User: The target is methionyl-tRNA formyltransferase from Actinomycetota: MSPADQPRRIAFLGSPALAVPVLEALVGHGYEVPLVVTRADKRRGRGGELSPSPVKAAAQRLGLAVTDQVDELLEVGADVGVVVAFGRIIKPHVLTQVPLVNLHFSLLPRWRGAAPVERAILAGDHRTGVCLMDVAQELDTGGVYRRAEVEIGPDETLEELRSRLVALGTALLVDALHEGLGPPEPQVGEPTYAAKVDPAELRLDWARSAVELSRVVRLGRAWTTAAGRRLIVWRSRLGDGALEGPPGTLAGTSVATGQGSLELLEVQPEGRGRQAAEAWRRGARVADGEQLGR

The starting design is this 76-residue minibinder: MTKFDEFAEIAENLSPEELLKLVEAYFDSRDDGMYDDFLSSSENKELIEYYRSGELSPKQFLQYALFFLDDDDFDQ

Computed backbone of the complex, before any changes:
């Protein structure tokens, strides 16, 4: 279903924290938001209390109606629904009655799915972007109304890139709603898929290359062990060359890898705060030659 | 290769019940209790029924089911 040329009543569909600035911007630009659709409350980990999604918390703070029932969209007379990281099926009877547009953080058809920003970094992409697209039944397959590209910095973290993409996408969305969307263009090319990052992927496997490991570090919360204790690696840099010893061998703040070496810049030992890797080495009872990841 | 890629390669040859068991095993391997939460959610019950009815391909089902693990997008 095609969106109106000059929408005023905008439903919002989204769940995670990255979607919140988009919702806030719609309200801040004076759009009426008659309904926010988000996921049901759920626990954070085993035994935790049920908690609202970040989008639900924001909707409540903004005094907006919020539901976890997609079918309520049919009752509010929205000119268009804006979808950001919603991740729930939207059935044909809704798609045929409410025009929906999705803000997606990749250059489609590359990185369809849940984790487009993460996978762009992990793959070593030099460029990424945002697409504003039509919502189809198959995830992330709709035609594209607008796109914008950015370069990914070689040391840019997930947090930094995500913040830039959200800001870019928000501006793109607001401009498109003001100008009128026009017809979408079909996606062209071979798709790739951005599955959610598994927690096991954040564990640093020192047998991999330093280049690959640096990309995991850039996601944030990459971790290893040192003398049996957990160590988060927040920042790293490619070393000048290989180090002696098997993968994982520590020399100063540098670590041997399967190919090349990785210099640790900022770490967080278990039970401690983030600190410079040099400070960690001075305070830690971890000898040169210790093999990380044991 | 991601878990999605692994599951998607074999999913077309599985019955809905076989695929659901595979997804359960993956959730259980994470040892975080998310499968009980997945099954108890009305939205996920609806997703499962929509898949069982033939309205979703195995690949579409996997995409939506694995999104359930997404509530901690590095947002702590």
């Amino acid at each position: 279903m095609s969106p109106a040329d000059q929408p005023r009543r905008i439903a919002f569909l989204g769940s995670p924290a990255l979607a919140v600035p988009v919702l806030e911007a719609l309200v801040g630009h004076g759009y009426e938001v008659p309904l926010v659709v988000t996921r049901a409350d759920k626990r954070r980990g085993r035994g935790g209390e049920l908690s609202p999604s970040p989008v639900k918390a924001a909707a409540q703070r903004l005094g907006l109606a919020v539901t976890d029932q997609v079918d309520e969209l049919l009752e509010v007379g929205a000119d268009v629904g804006v979808v950001v990281a919603f991740g729930r099926i939207i059935k044909p009877h809704v798609l045929t009655q409410v025009p929906l547009v999705n803000l997606h953080f990749s250059l489609l058809p590359r990185w369809r799915g849940a984790a487009p920003v993460e996978r762009a970094i992990l793959a070593g992409d030099h460029r990424t972007g945002v697409c504003l697209m039509d919502v189809a039944q198959e995830l992330d397959t709709g035609g594209v109304y607008r796109r914008a590209e950015v370069e990914i910095g070689p040391d840019e973290t997930l947090e930094e890139l995500r913040s830039r993409l959200v800001a870019l996408g928000t501006a793109l969305l607001v401009d498109a709603l003001h100008e009128g969307l026009g017809p979408p263009e079909p996606q062209v090319g071979e798709p790739t898929y951005a599955a959610k990052v598994d927690p096991a992927e954040l564990r640093l496997d020192w047998a991999r290359s330093a280049v690959e490991l640096s990309r995991v570090v850039r996601l944030g919360r990459a971790w290893t062990t040192a003398a049996g204790r957990r160590l988060i690696v927040w920042r790293s840099r490619l070393g000048d060359g290989a180090l002696e010893g098997p993968p994982g061998t520590l020399a100063g703040t540098s670590v041997a890898t399967g190919q090349g070496s990785l210099e640790l810049l900022e770490v967080q030992p278990e039970g401690r705060g983030r600190q410079a890797a040099e400070a960690w080495r001075r305070g830690a009872r971890v000898a040169d030659g210790e093999q990380l990841g044991r | 290769m991601t878990k999605f890629d692994e599951f998607a390669e074999i999913a077309e040859n599985l019955s809905p019940e076989e695929l659901l068991k595979l997804v359960e095993a993956y959730f259980d391997s994470r040892d975080d209790g998310m499968y009980d939460d997945f099954l108890s959610s009305s939205e996920n019950k609806e997703l499962i029924e929509y898949y069982r009815s033939g309205e979703l391909s195995p690949k579409q089902f996997l995409q939506y089911a694995l999104f359930f693990l997404d509530d901690d997008d590095f947002d702590q």

Where does it sit?

Expert: It lies across a site made largely of loops and rich in basic residues. Binder acids form salt bridges with the target's R43, R46, R88, K91 and K196, while aromatic side chains from binder helices 4 and 5 cover the target's G87, I89, A114 and L139. All structures and binding effects here are predictions from modelled interfaces, not measurements.

User: Each round mutates the parent sequence, meaning the best binder so far. Q60, in helix 5, only brushes the target's Q137 and E138. Suppose Q60M were present. Would predicted binding be poorer?

Expert: No, about as good as before, so the parent stays. Methionine rests more fully against both residues, but the pose shifts and binder D37 loses its salt bridge to the target's R43. Gains and losses may cancel.

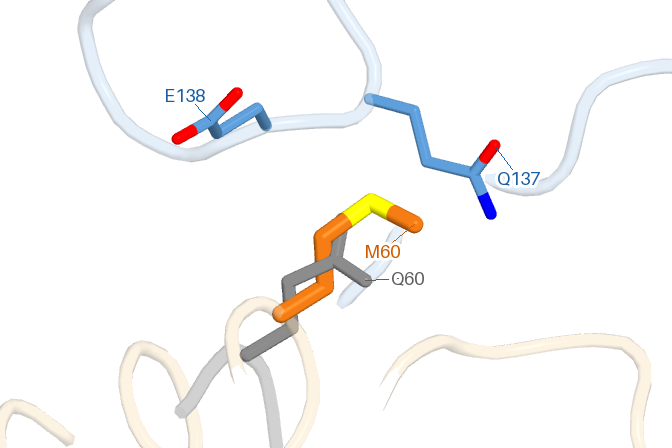
Q60M beside the target's Q137 and E138, with the old side chain gray, the new one orange and target residues blue. Only one of the repeated predictions is pictured each time, with dashes for its possible hydrogen bonds; some don't hold up in repeat predictions, and the text doesn't count them.

User: Y26, in helix 2, hydrogen-bonds to the target's D198. E43, in helix 4, pairs with the target's R88 and hydrogen-bonds to its A40 backbone. Would Y26H with E43D be a gain or a loss?

Expert: Neither, by prediction, and the parent is unchanged. H26 holds no lasting contact, while the shorter D43 pairs with the target's K42 in a shifted pose. Finding another basic partner may be what keeps that acid useful.

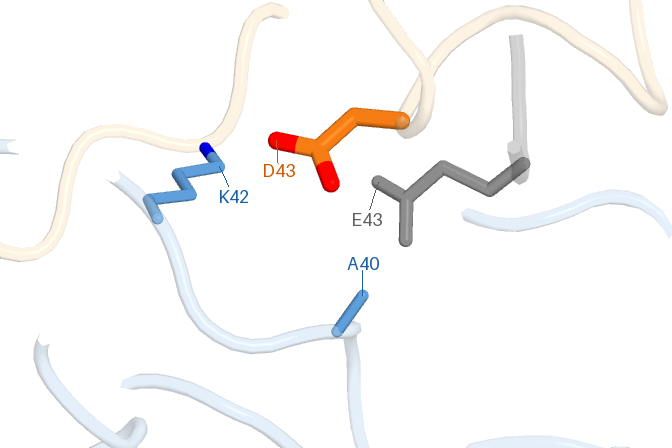
E43D with the target's A40 and K42, the old binder laid onto the new pose.

User: F67, in helix 5, lies against the target's G87, A114 and L139. True or false: F67Y, with E43V replacing the acid that pairs with target R88, would boost affinity.

Expert: False; predicted affinity goes down, and both are dropped. The variant has no reliable modelled pose. Valine cannot form a salt bridge, and tyrosine brings a hydroxyl to a nonpolar patch, so either could be responsible.

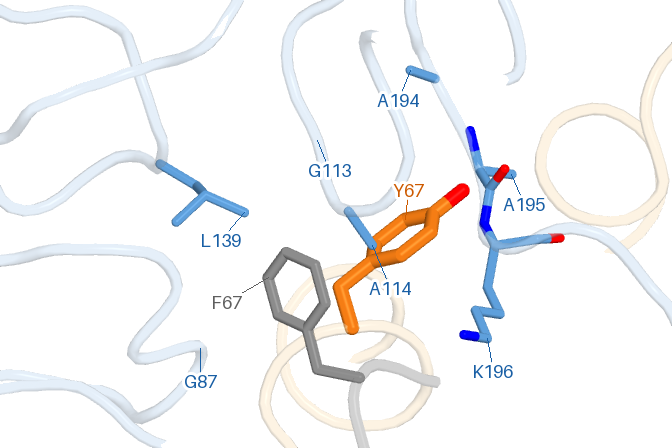
F67Y near the target's G87, A114 and L139, the variant laid onto the earlier design's pose.

User: In helix 5, K59 has no regular partner, while F68 leans on the target's K42 and hydrogen-bonds to it through its backbone. Does K59E with F68Y weaken binding?

Expert: No, predicted binding looks unaffected, and the parent stands. E59 grazes the target's Y193, and Y68 lets go of its K42. As the pose shifts, binder E43 pairs with that lysine, perhaps offsetting the lost salt bridges to the target's R43 and K91.

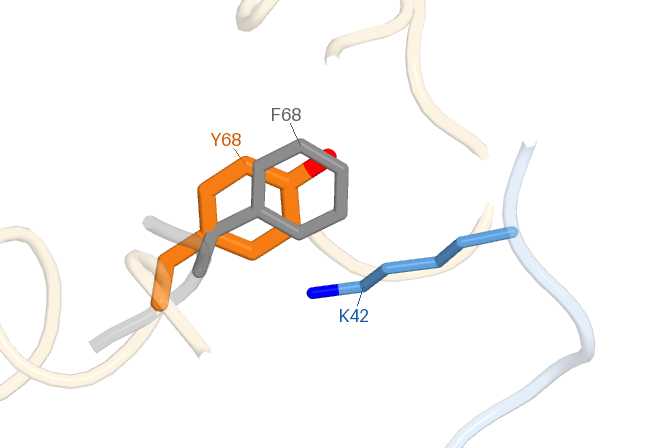
F68Y beside the target's K42.

User: E55, in a binder loop, makes only glancing contact with the target's Q137. Should I prioritize E55L when choosing binders to make?

Expert: No, deprioritize it; predicted binding falls, and no dependable pose emerges. So faint a contact does not explain the drop. Possibly an exposed loop facing a basic target is better served by an acid than by leucine.

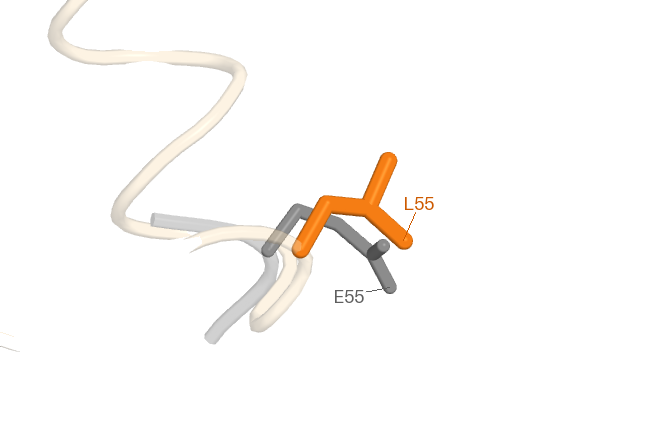
E55L, with no target residue close enough to draw.

User: F4, in helix 1, has no consistent contact with the target. Is the binder worse than the parent after F4H?

Expert: No, it is predicted to bind about the same, so F4 remains. Histidine settles against the target's A195, while the pose moves and binder D37 again parts from the target's R43. The added contact apparently brings no net benefit.

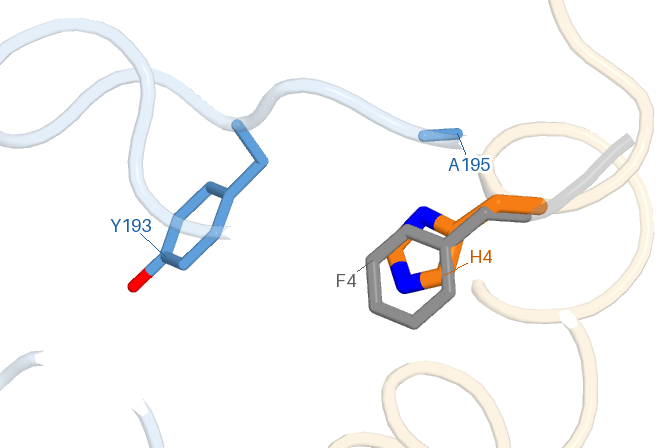
F4H beside the target's Y193 and A195.

User: D37, in helix 3, forms a salt bridge with the target's R43, and D75, in the C-terminal tail, skims its R44. Suppose D37N and D75R were present. Would this be a poorer binder?

Expert: Yes, a poorer one by prediction, with an uncertain pose, and neither is kept. The pair removes two negative charges and adds a positive one near target arginines. That could be unfavorable, but the two effects cannot be separated here.

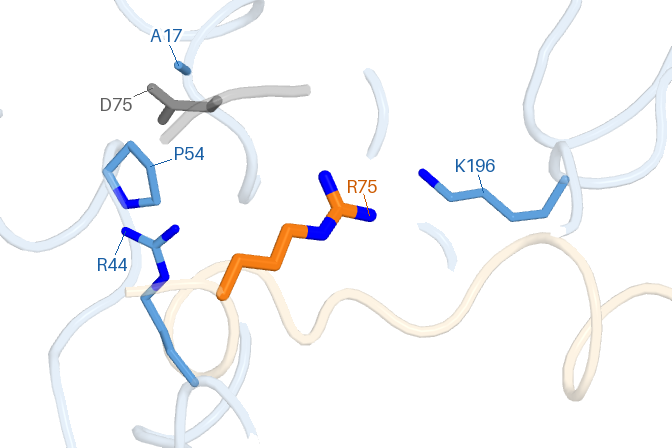
D75R near the target's A17, R44, P54 and K196, the variant laid onto the earlier design's pose.

User: D36, in helix 3, holds no lasting contact, and D75 still only skims the target's R44. Would D36E with D75F be a gain or a loss?

Expert: A predicted gain, and this becomes the parent. E36 has no partner either, and F75 just reaches the target's E118 and R162. The pose shifts, letting binder D72 pair with the target's R39 and lie against its P54. A reseated tail may account for the gain, though neither mutation can be credited alone.

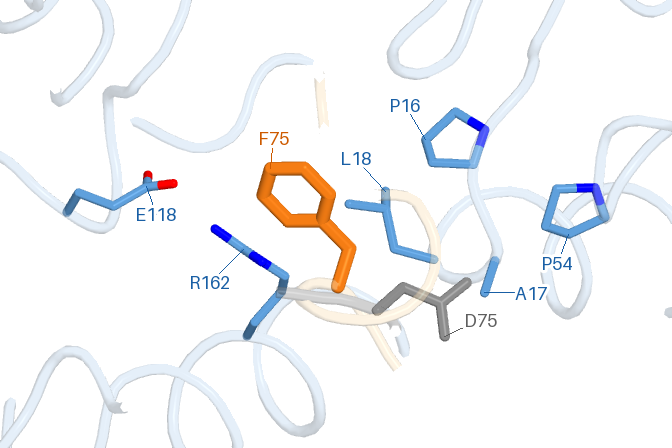
D75F with the target's P16, A17, L18, P54, E118 and R162.

User: In this parent, E43 lies along the target's R88 and forms a salt bridge with it. True or false: E43R would boost affinity.

Expert: False; predicted affinity drops sharply, so E43 stays. No trustworthy pose is found, but arginine facing arginine probably turns attraction into repulsion. That fits the earlier rounds, where the aspartate variant held level and the valine variant fell, although each carried a second mutation.

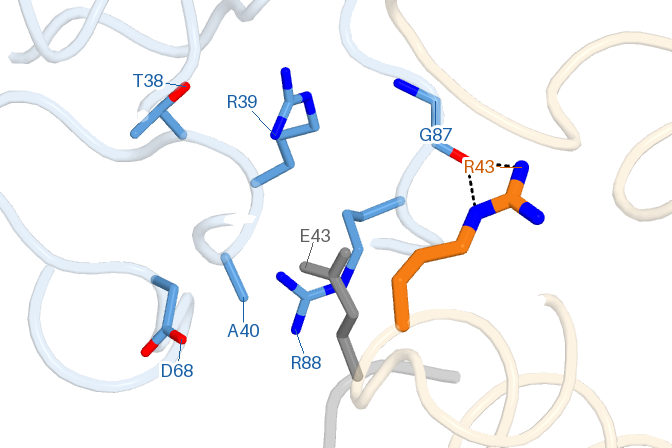
E43R among target residues including R39, A40, D68 and R88.

User: D37 rests against the target's R43 and pairs with its charge. Does D37Y weaken binding?

Expert: Yes, the predicted loss is large, and the mutation is discarded. The pose is unresolved. Other variants lost this salt bridge and held level, so the bulky ring crowding the target loop may matter more than the missing charge.

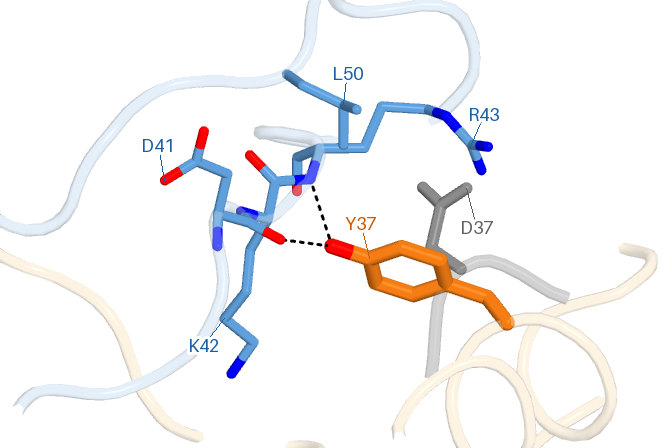
D37Y with the target's D41, K42, R43 and L50.

User: S41, in the loop after helix 3, lightly touches the target's A40. Should I prioritize S41N?

Expert: No particular reason to; predicted binding is unchanged, and so is the parent. Asparagine makes the same faint contact, suggesting that either small polar residue suits this edge position.

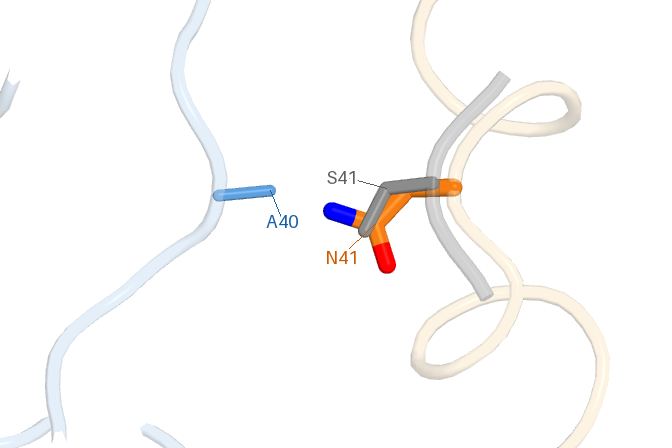
S41N beside the target's A40.

User: Y50, in helix 4, sits against the target's I89 and K91. Is the binder worse than the parent after Y50W?

Expert: Yes, it is predicted to bind worse, so Y50 is retained. The model cannot place the variant with confidence. Tryptophan is also aromatic, but its wider rings may not fit where tyrosine does.

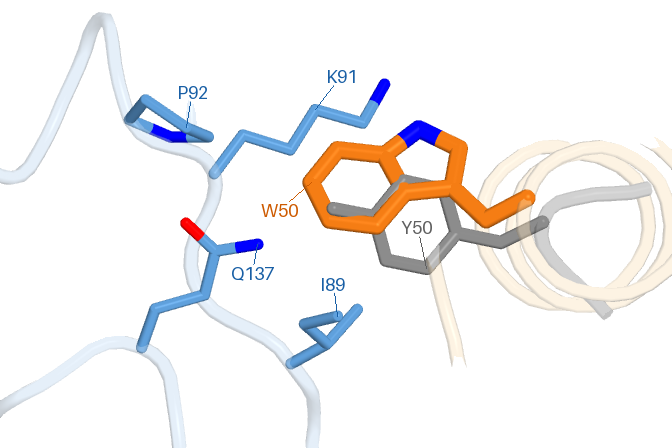
Y50W with the target's I89, K91, P92 and Q137.

User: S40, in helix 3, has no regular target partner. Suppose S40E were present. Would this be a poorer binder?

Expert: No, a better one by prediction, and it becomes the parent. E40 forms a salt bridge with the target's R43, although binder D31 no longer rests against the target's R46. Glutamate probably helps by supplying the reach and charge that serine lacks.

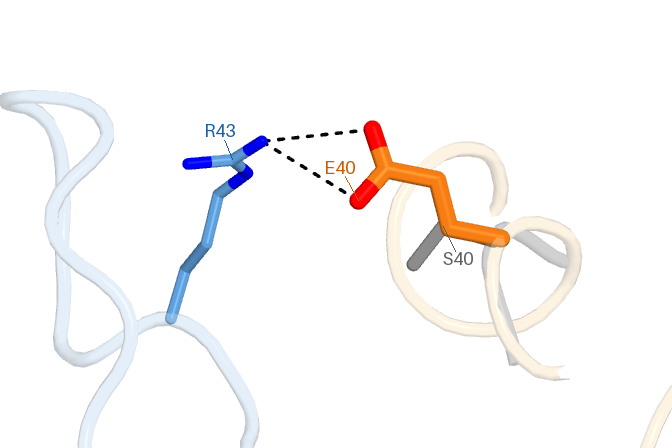
S40E beside the target's R43.

User: Q63, in helix 5, only grazes the target's L139. Would Q63H be a gain or a loss?

Expert: A predicted gain, and it is carried forward. H63 nestles against the target's G113, A114 and L139 and hydrogen-bonds to its Y193. Binder F4 also meets the target's Y193 and A195, while binder F74 leaves its L158. A flat ring with polar nitrogens seems well suited to covering a shallow surface beside a tyrosine.

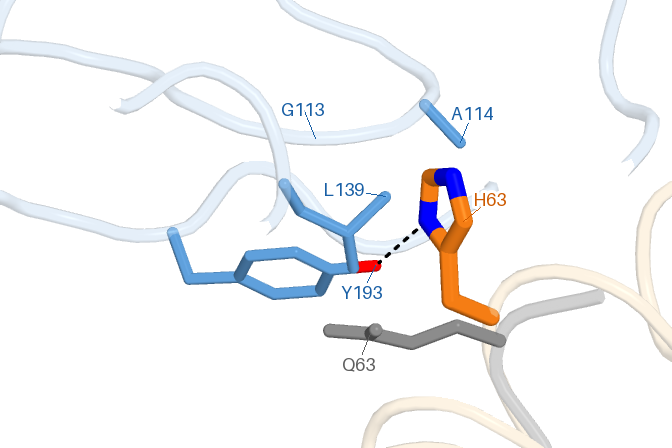
Q63H with the target's G113, A114, L139 and Y193.

User: T2, near the N-terminus, rests on the target's A195, and L66, in helix 5, has no consistent contact. True or false: T2A with L66F would boost affinity.

Expert: True, predicted affinity goes up, and both join the parent. A2 has only faint contacts around the target's A195, D198 and E201, and F66 brushes its K196. These do not explain the gain or show which mutation matters.

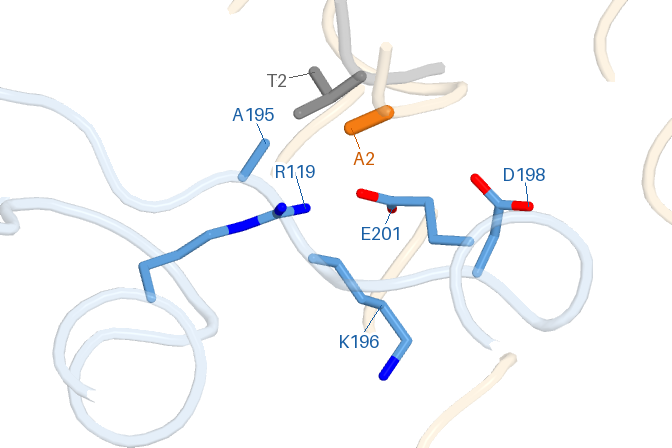
T2A with the target's R119, A195, K196, D198 and E201.

User: D37 still pairs with the target's R43, Q60 brushes its Q137 and E138, and F67 covers its G87 and A114. Does combining D37N, Q60M and F67A weaken binding?

Expert: No, it strengthens predicted binding, and all three are kept. N37 stays against the target's R43 and hydrogen-bonds to its G45 backbone, M60 lies on its L139, and A67 still meets its G87. Binder D32 and E36 engage the target's R46, though binder D70 loses its salt bridge to target K196.

With binder E40 now pairing with target R43, position 37 may no longer need a charge. No single mutation earns the credit: Q60M alone was neutral in an earlier parent, and D37N fared worse alongside D75R.

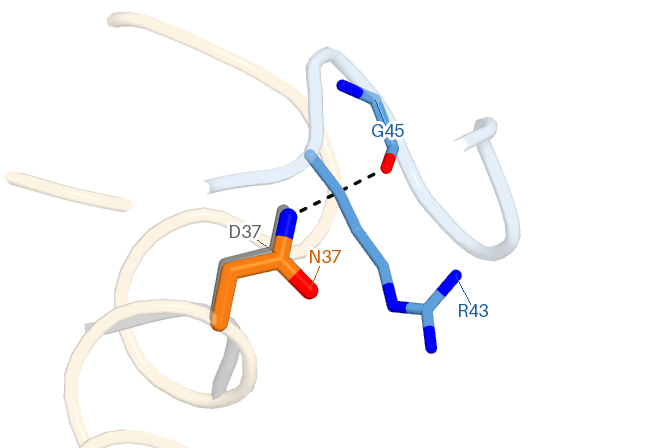
D37N with the target's R43 and G45.

User: Which design is best overall?

Expert: That last one, which is predicted to bind far better than the start and has a confidently modelled interface. It carries T2A, D36E, D37N, S40E, Q60M, Q63H, L66F, F67A and D75F: MAKFDEFAEIAENLSPEELLKLVEAYFDSRDDGMYENFLESSENKELIEYYRSGELSPKMFLHYAFAFLDDDDFFQ

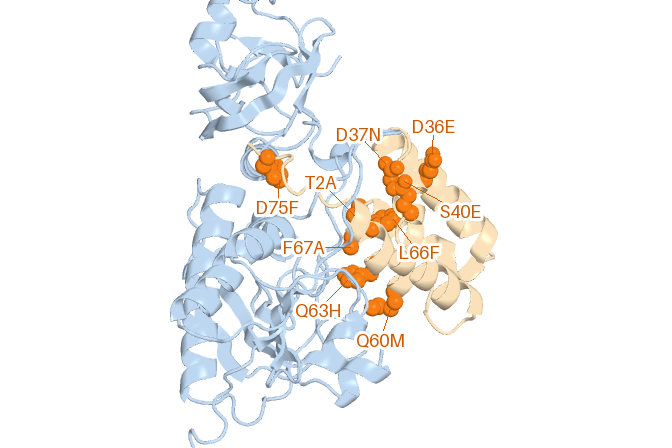
The final complex, with the target pale blue, the binder pale orange and side chains that differ from the start as orange spheres.

User: What does this target want from a binder?

Expert: The predictions favor acids facing its arginines: binder E43 at target R88, E40 at R43, D32 and E36 at R46, and D73 at R44. Single mutations give the clearest support to positions 40 and 43. Binder position 37 appears to suit a small polar side chain, aspartate or, in the final setting, asparagine.

They also favor close nonpolar contact, with binder Y50, L56 and Y64 around the target's I89, and binder M60 and H63 on its L139. In that company, alanine suffices at binder position 67. In the final model, binder F75 lies against the target's L158, L219 and G220, though that mutation was never isolated.

The predictions argue against arginine at binder position 43, bulky rings as in D37Y and Y50W, and leucine in place of E55. Those variants lack reliable poses, so the reasons remain inferences.